# Side-chain replacements in a minibinder against crystal protein ET79

A leucine on a β-strand, set among threonines, a tyrosine and charged side chains, marks the binding site on crystal protein ET79 from Actinoplanes. All structures here, and the effect of every replacement, are computed rather than measured.

Target sequence: MNLPTLRASQLRAAGAAALTIGTLAAGVPSAAFAAPSSPGDYTTKVVVKNRTSYELTLKHSQVIDGEWTQDPPYTISANGVGRMATASTEDEGGTGGTVTYSSDYGDVVIYWNDPDTYTDNEFTCDPPSGWTCLTQGSPDGQHPKMNVDIYE

Starting binder: VSDDDDPAIRDQLDLALSPEELAAILDYLRRGREFYQRYLKAAGIPLAVAQRSYEAPVIAYLRARRAQ

The 68-residue binder meets the target through an N-terminal loop and two helices. Each mutant is made from the best design so far, the baseline, and compared with it.

## L13D and L29I

Binder Leu13, in the loop, rests on target Leu134, Asp149 and Tyr151, while Leu29 in helix 1 touches Leu134. Predicted affinity rises, and both replacements enter the baseline. The binder shifts: Asp13 grazes target Lys49, Ile29 meets Thr132, and binder Arg30 loses its hydrogen bond to the Glu152 backbone. An acid may suit the nearby lysine, but neither replacement can be credited alone.

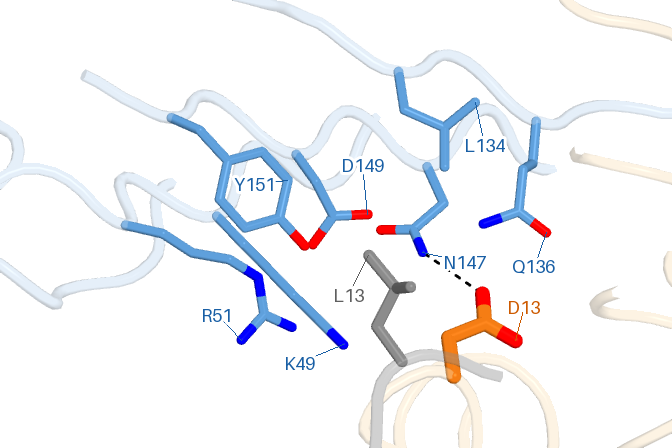
L13D near Lys49, Arg51 and Tyr151, with the old side chain gray, the new one orange and target residues blue. The close-ups each come from a single predicted structure, whose polar contacts are dashed; a bond that most other predictions lack is treated as absent in the text.

## R10K and R33Y

Loop residue Arg10 has no stable target contact. Arg33 in helix 1 forms a salt bridge with target Asp126, lies against Pro127 and hydrogen-bonds to its backbone. Predicted affinity falls sharply, and the binder cannot be placed reliably. Losing the salt bridge is a plausible cause, although both positions change together.

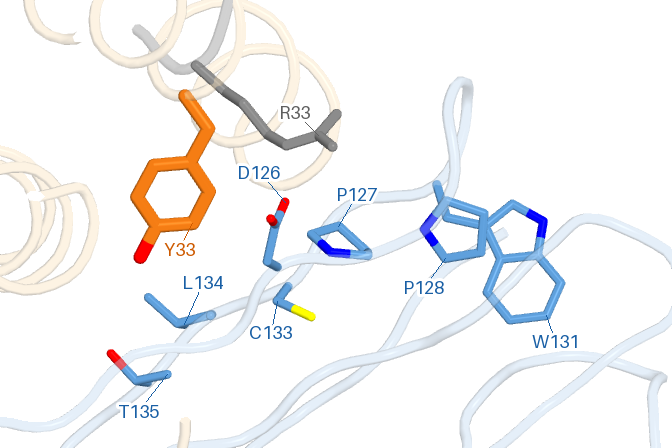
R33Y overlaid on the earlier pose, beside target Asp126, Pro127 and Trp131.

## R33W and Q51N

This mutant replaces Arg33, the partner of target Asp126, and Gln51 in helix 2, which touches target Thr124 and hydrogen-bonds to Thr135 and the Cys125 backbone. A large fall in predicted affinity follows, with no dependable pose. Tryptophan lacks arginine's charge and asparagine lacks glutamine's reach; either could matter.

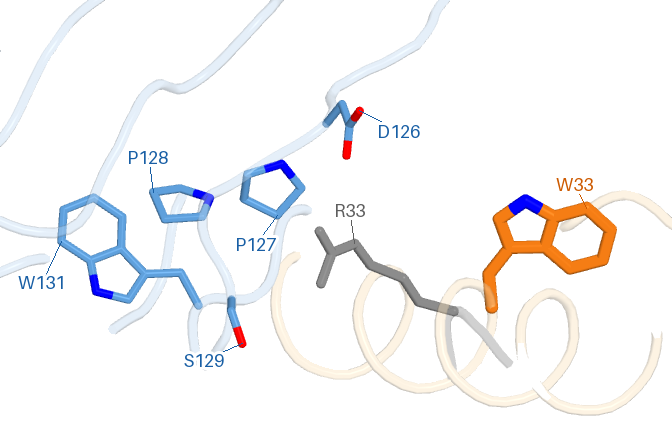
R33W on the earlier pose, near target Asp126, Pro127 and Pro128.

## D4T

Asp4, near the binder's N-terminus, makes no persistent contact in the baseline. Predicted affinity is essentially unchanged, so Asp4 stays. The pose moves, but threonine also finds no steady partner.

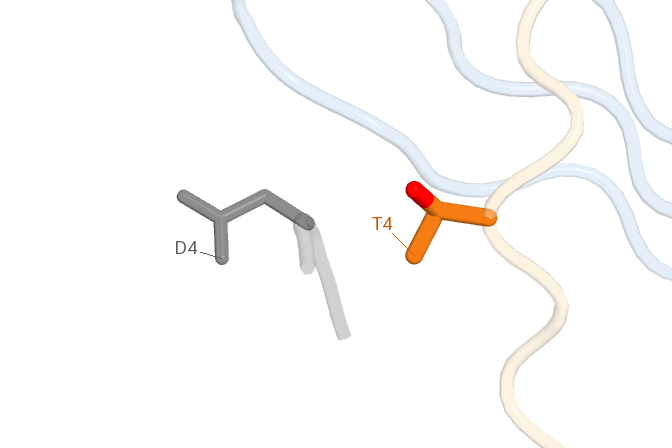
D4T with the old binder overlaid on the new pose and no target residue close enough to draw.

## D11N and I29R

Binder Asp11, in the loop, brushes target Lys49, and Ile29 sits against Thr132. Predicted affinity falls steeply, leaving the binding mode unresolved. The pair removes an acid near a lysine and puts a long, charged side chain at a packing position, and either may be costly.

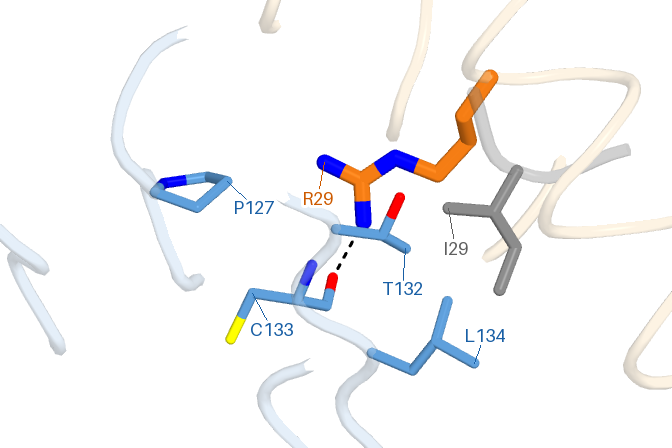
I29R beside target Pro127, Thr132 and Leu134.

## D4G and D13M

Of these loop aspartates, Asp4 has no regular partner and Asp13 lightly contacts target Lys49. The mutant's predicted affinity falls far below the baseline, and no clear pose emerges. Since position 4 tolerates threonine, suspicion rests on the lost charge at 13, though glycine's flexibility could contribute.

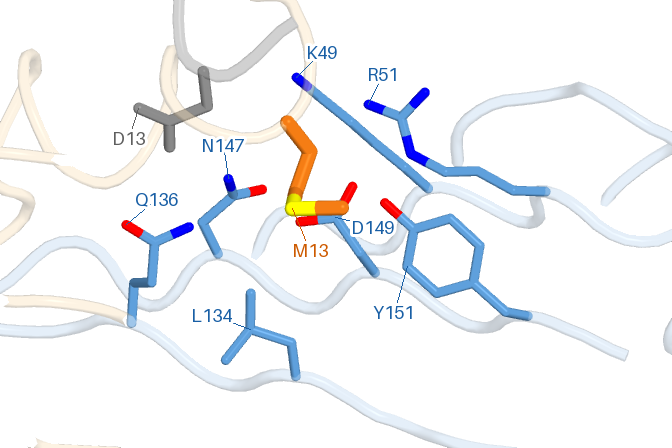
D13M on the earlier pose, near target Lys49, Arg51 and Tyr151.

## L62M

Leu62 in helix 2 only skims target Leu134 and Gln136. Predicted affinity holds level, and the baseline keeps leucine. Methionine settles against Gln136 in a shifted pose, a contact that apparently adds little.

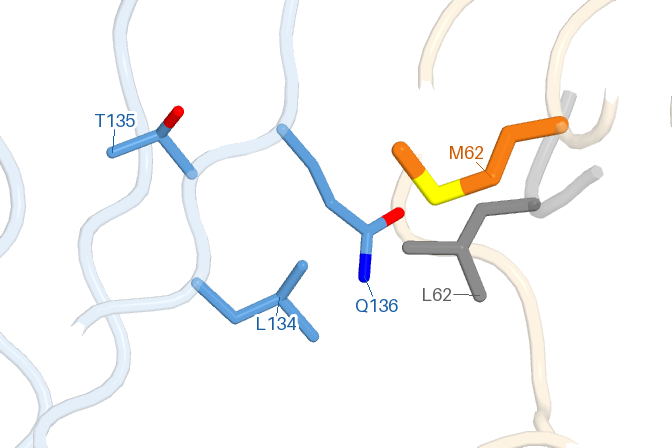
L62M beside target Leu134, Thr135 and Gln136.

## R33Y

Here binder Arg33, which engages target Asp126 and Pro127, is replaced alone. Predicted affinity falls heavily, and the complex has no reliable arrangement. Tyrosine is thus damaging without R10K, probably because a neutral ring cannot reproduce arginine's combination of charge pairing and backbone hydrogen bonding.

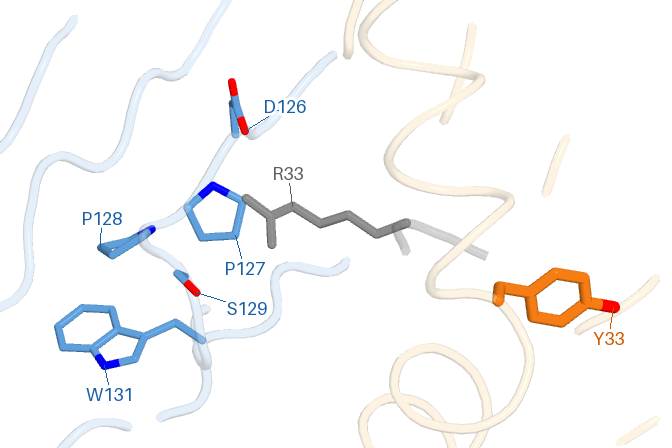
R33Y on the earlier pose, facing target Asp126, Pro127 and Ser129.

## R33Y and E55N

The same replacement is paired with one at Glu55 in helix 2, which lies across target Leu134 and Thr135 and hydrogen-bonds to the threonine's side chain and backbone. Again predicted affinity falls sharply, without a trustworthy pose. R33Y does this alone, so the effect of Asn55 cannot be separated.

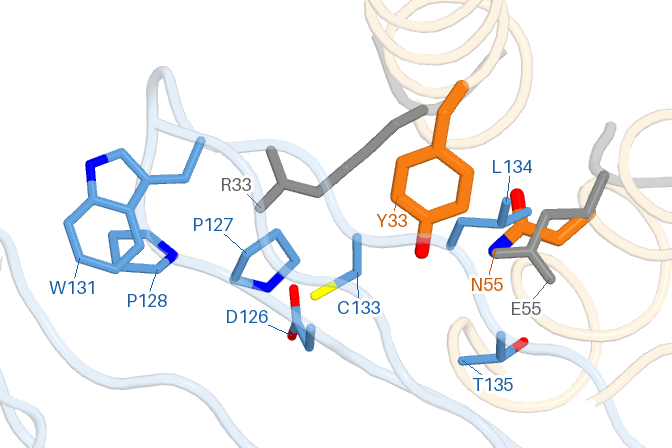
R33Y and E55N on the earlier pose, with target Asp126, Pro127, Leu134 and Thr135.

## R10D and R30L

Binder Arg10 lacks a steady partner, whereas Arg30 in helix 1 hydrogen-bonds to target Thr132. Replacing both brings a large fall in predicted affinity and an uncertain placement. Leucine's side chain cannot make that bond, but the charge reversal at 10 may also contribute.

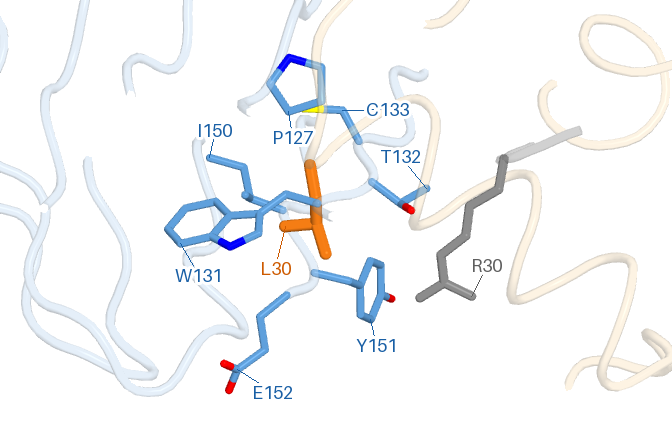
R30L on the earlier pose, near target Thr132, Tyr151 and Glu152.

## R52N

Arg52 in helix 2 forms a salt bridge with target Asp120. Predicted affinity falls, though less severely, and arginine is retained. Asn52 makes no lasting contact, the binder moves, and its Val58 leaves target Leu134. The bridge may help position this helix.

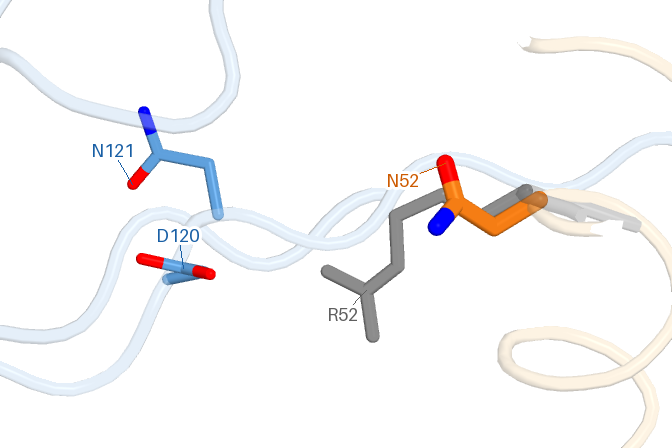
R52N beside target Asp120 and Asn121.

## I29F

Binder Ile29 rests against target Thr132. With phenylalanine, predicted affinity falls steeply and no pose is well defined. Leucine and isoleucine both fit here, which suggests that the ring is too bulky.

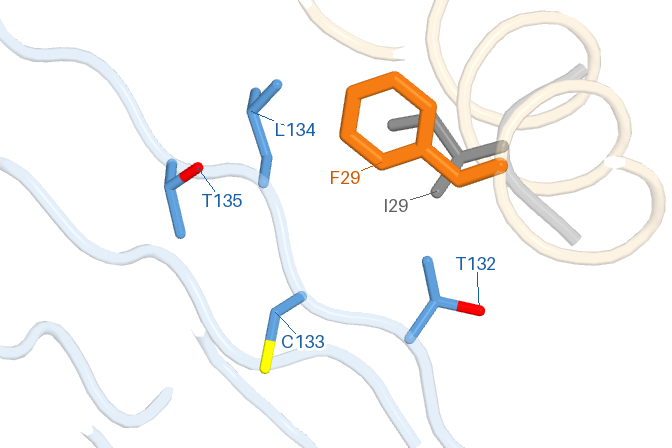
I29F near target Thr132, Cys133 and Leu134.

## L22K

Leu22 in helix 1 leans on target Tyr151. Predicted affinity rises, and Lys22 joins the baseline. The lysine has no stable contact, but the binder shifts, bringing its Ile9 onto target Asn147, Ile29 onto Tyr151 and Arg33 onto Thr132, while Gln51 loses its hydrogen bond to Thr135. The benefit seems indirect, since contacts at position 22 do not explain it.

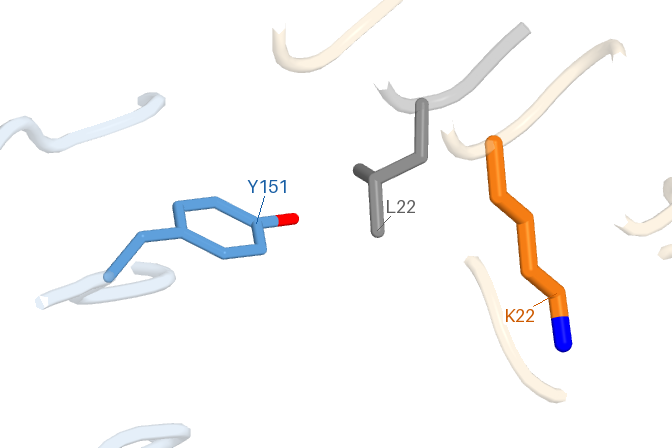
L22K beside target Tyr151.

## D13L

Binder Asp13 now forms salt bridges with target Lys49 and Arg51. When the original leucine returns, predicted affinity falls a long way and the pose becomes indeterminate. The starting design accommodates leucine, so the shifted interface has probably come to depend on this charge pairing.

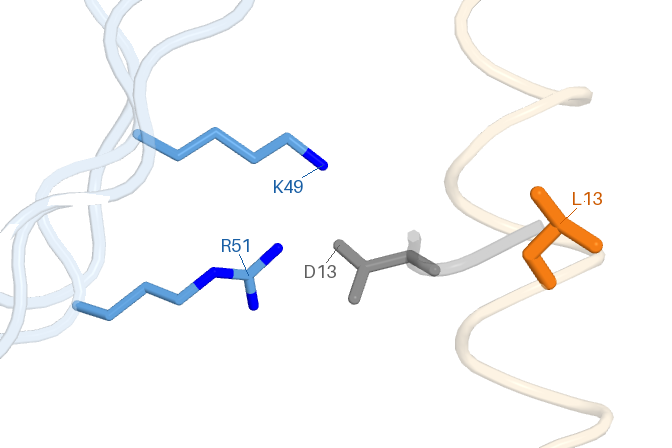
D13L on the earlier pose, with target Lys49 and Arg51.

## A8D and R10V

In the binder's loop, Ala8 just reaches target Gln136, and Arg10 grazes Gln136 and Asn147. Predicted affinity rises strongly, and both replacements are kept. Asp8 lies against target Ser138 and hydrogen-bonds to it, while the Val10 backbone bonds to Gln136. Binder Ile59 gains contact with target Leu134, and Arg33 leaves Thr132. The pair may seat the loop better, but their separate shares are unknown.

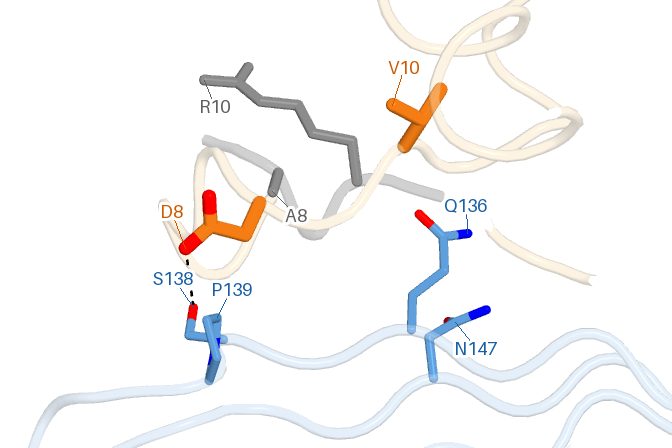
A8D and R10V near target Gln136, Ser138 and Asn147.

## D6P and E55G

Loop residue Asp6 touches target Lys145 and hydrogen-bonds to its backbone and to Ser138. Binder Glu55 still covers target Leu134 and bonds to Thr135. Predicted affinity falls sharply, with no convincing pose, and the baseline stands. Neither proline nor glycine offers side-chain hydrogen bonds, and glycine may also loosen helix 2, so either could be responsible.

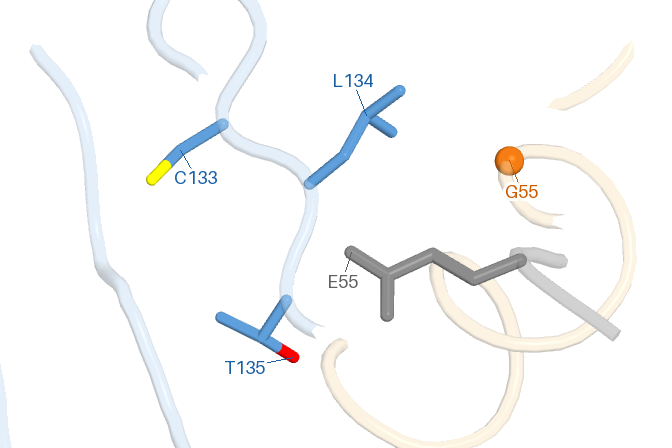
E55G beside target Cys133, Leu134 and Thr135.

## L13D, L29I, L22K, A8D and R10V together

The best design carries these five replacements, and its predicted affinity is far above that of the start.

Final binder: VSDDDDPDIVDQDDLALSPEEKAAILDYIRRGREFYQRYLKAAGIPLAVAQRSYEAPVIAYLRARRAQ

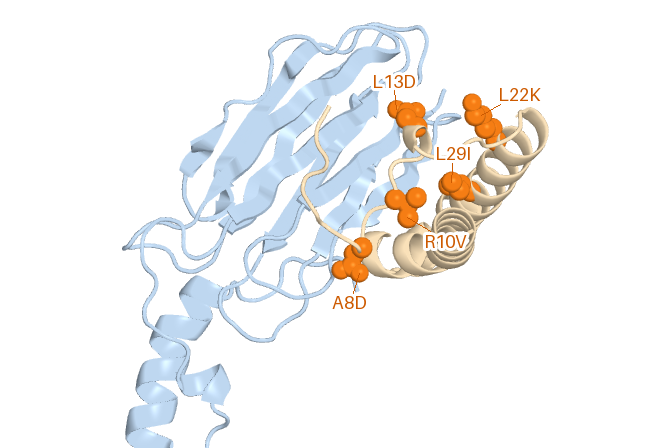
The final complex, with the target pale blue, the binder pale orange and side chains that differ from the start as orange spheres.

The predictions favor aliphatic side chains around target Leu134, supplied by binder Ile29, Val58 and Ile59, with Leu26 on target Tyr151. Around this patch they favor complementary charges, most clearly binder Arg33 against target Asp126 and binder Asp13 against Lys49 and Arg51. Arginine is also preferred to asparagine at 52, although its salt bridge is not among the final contacts.

Binder Arg30, Gln51 and Glu55 hydrogen-bond to the target backbone, and an acidic loop carrying Asp6, Asp8, Val10 and Asp11 engages target Ser138, Gln136 and Lys49. Support for these positions comes only from modelled contacts and paired replacements.

The predictions argue against aromatic rings at 29 or 33, and against a hydrophobic residue at 13 once its salt bridges have formed. The single replacements at 4 and 62 make little difference, and position 22 does better with lysine than with a leucine touching the target.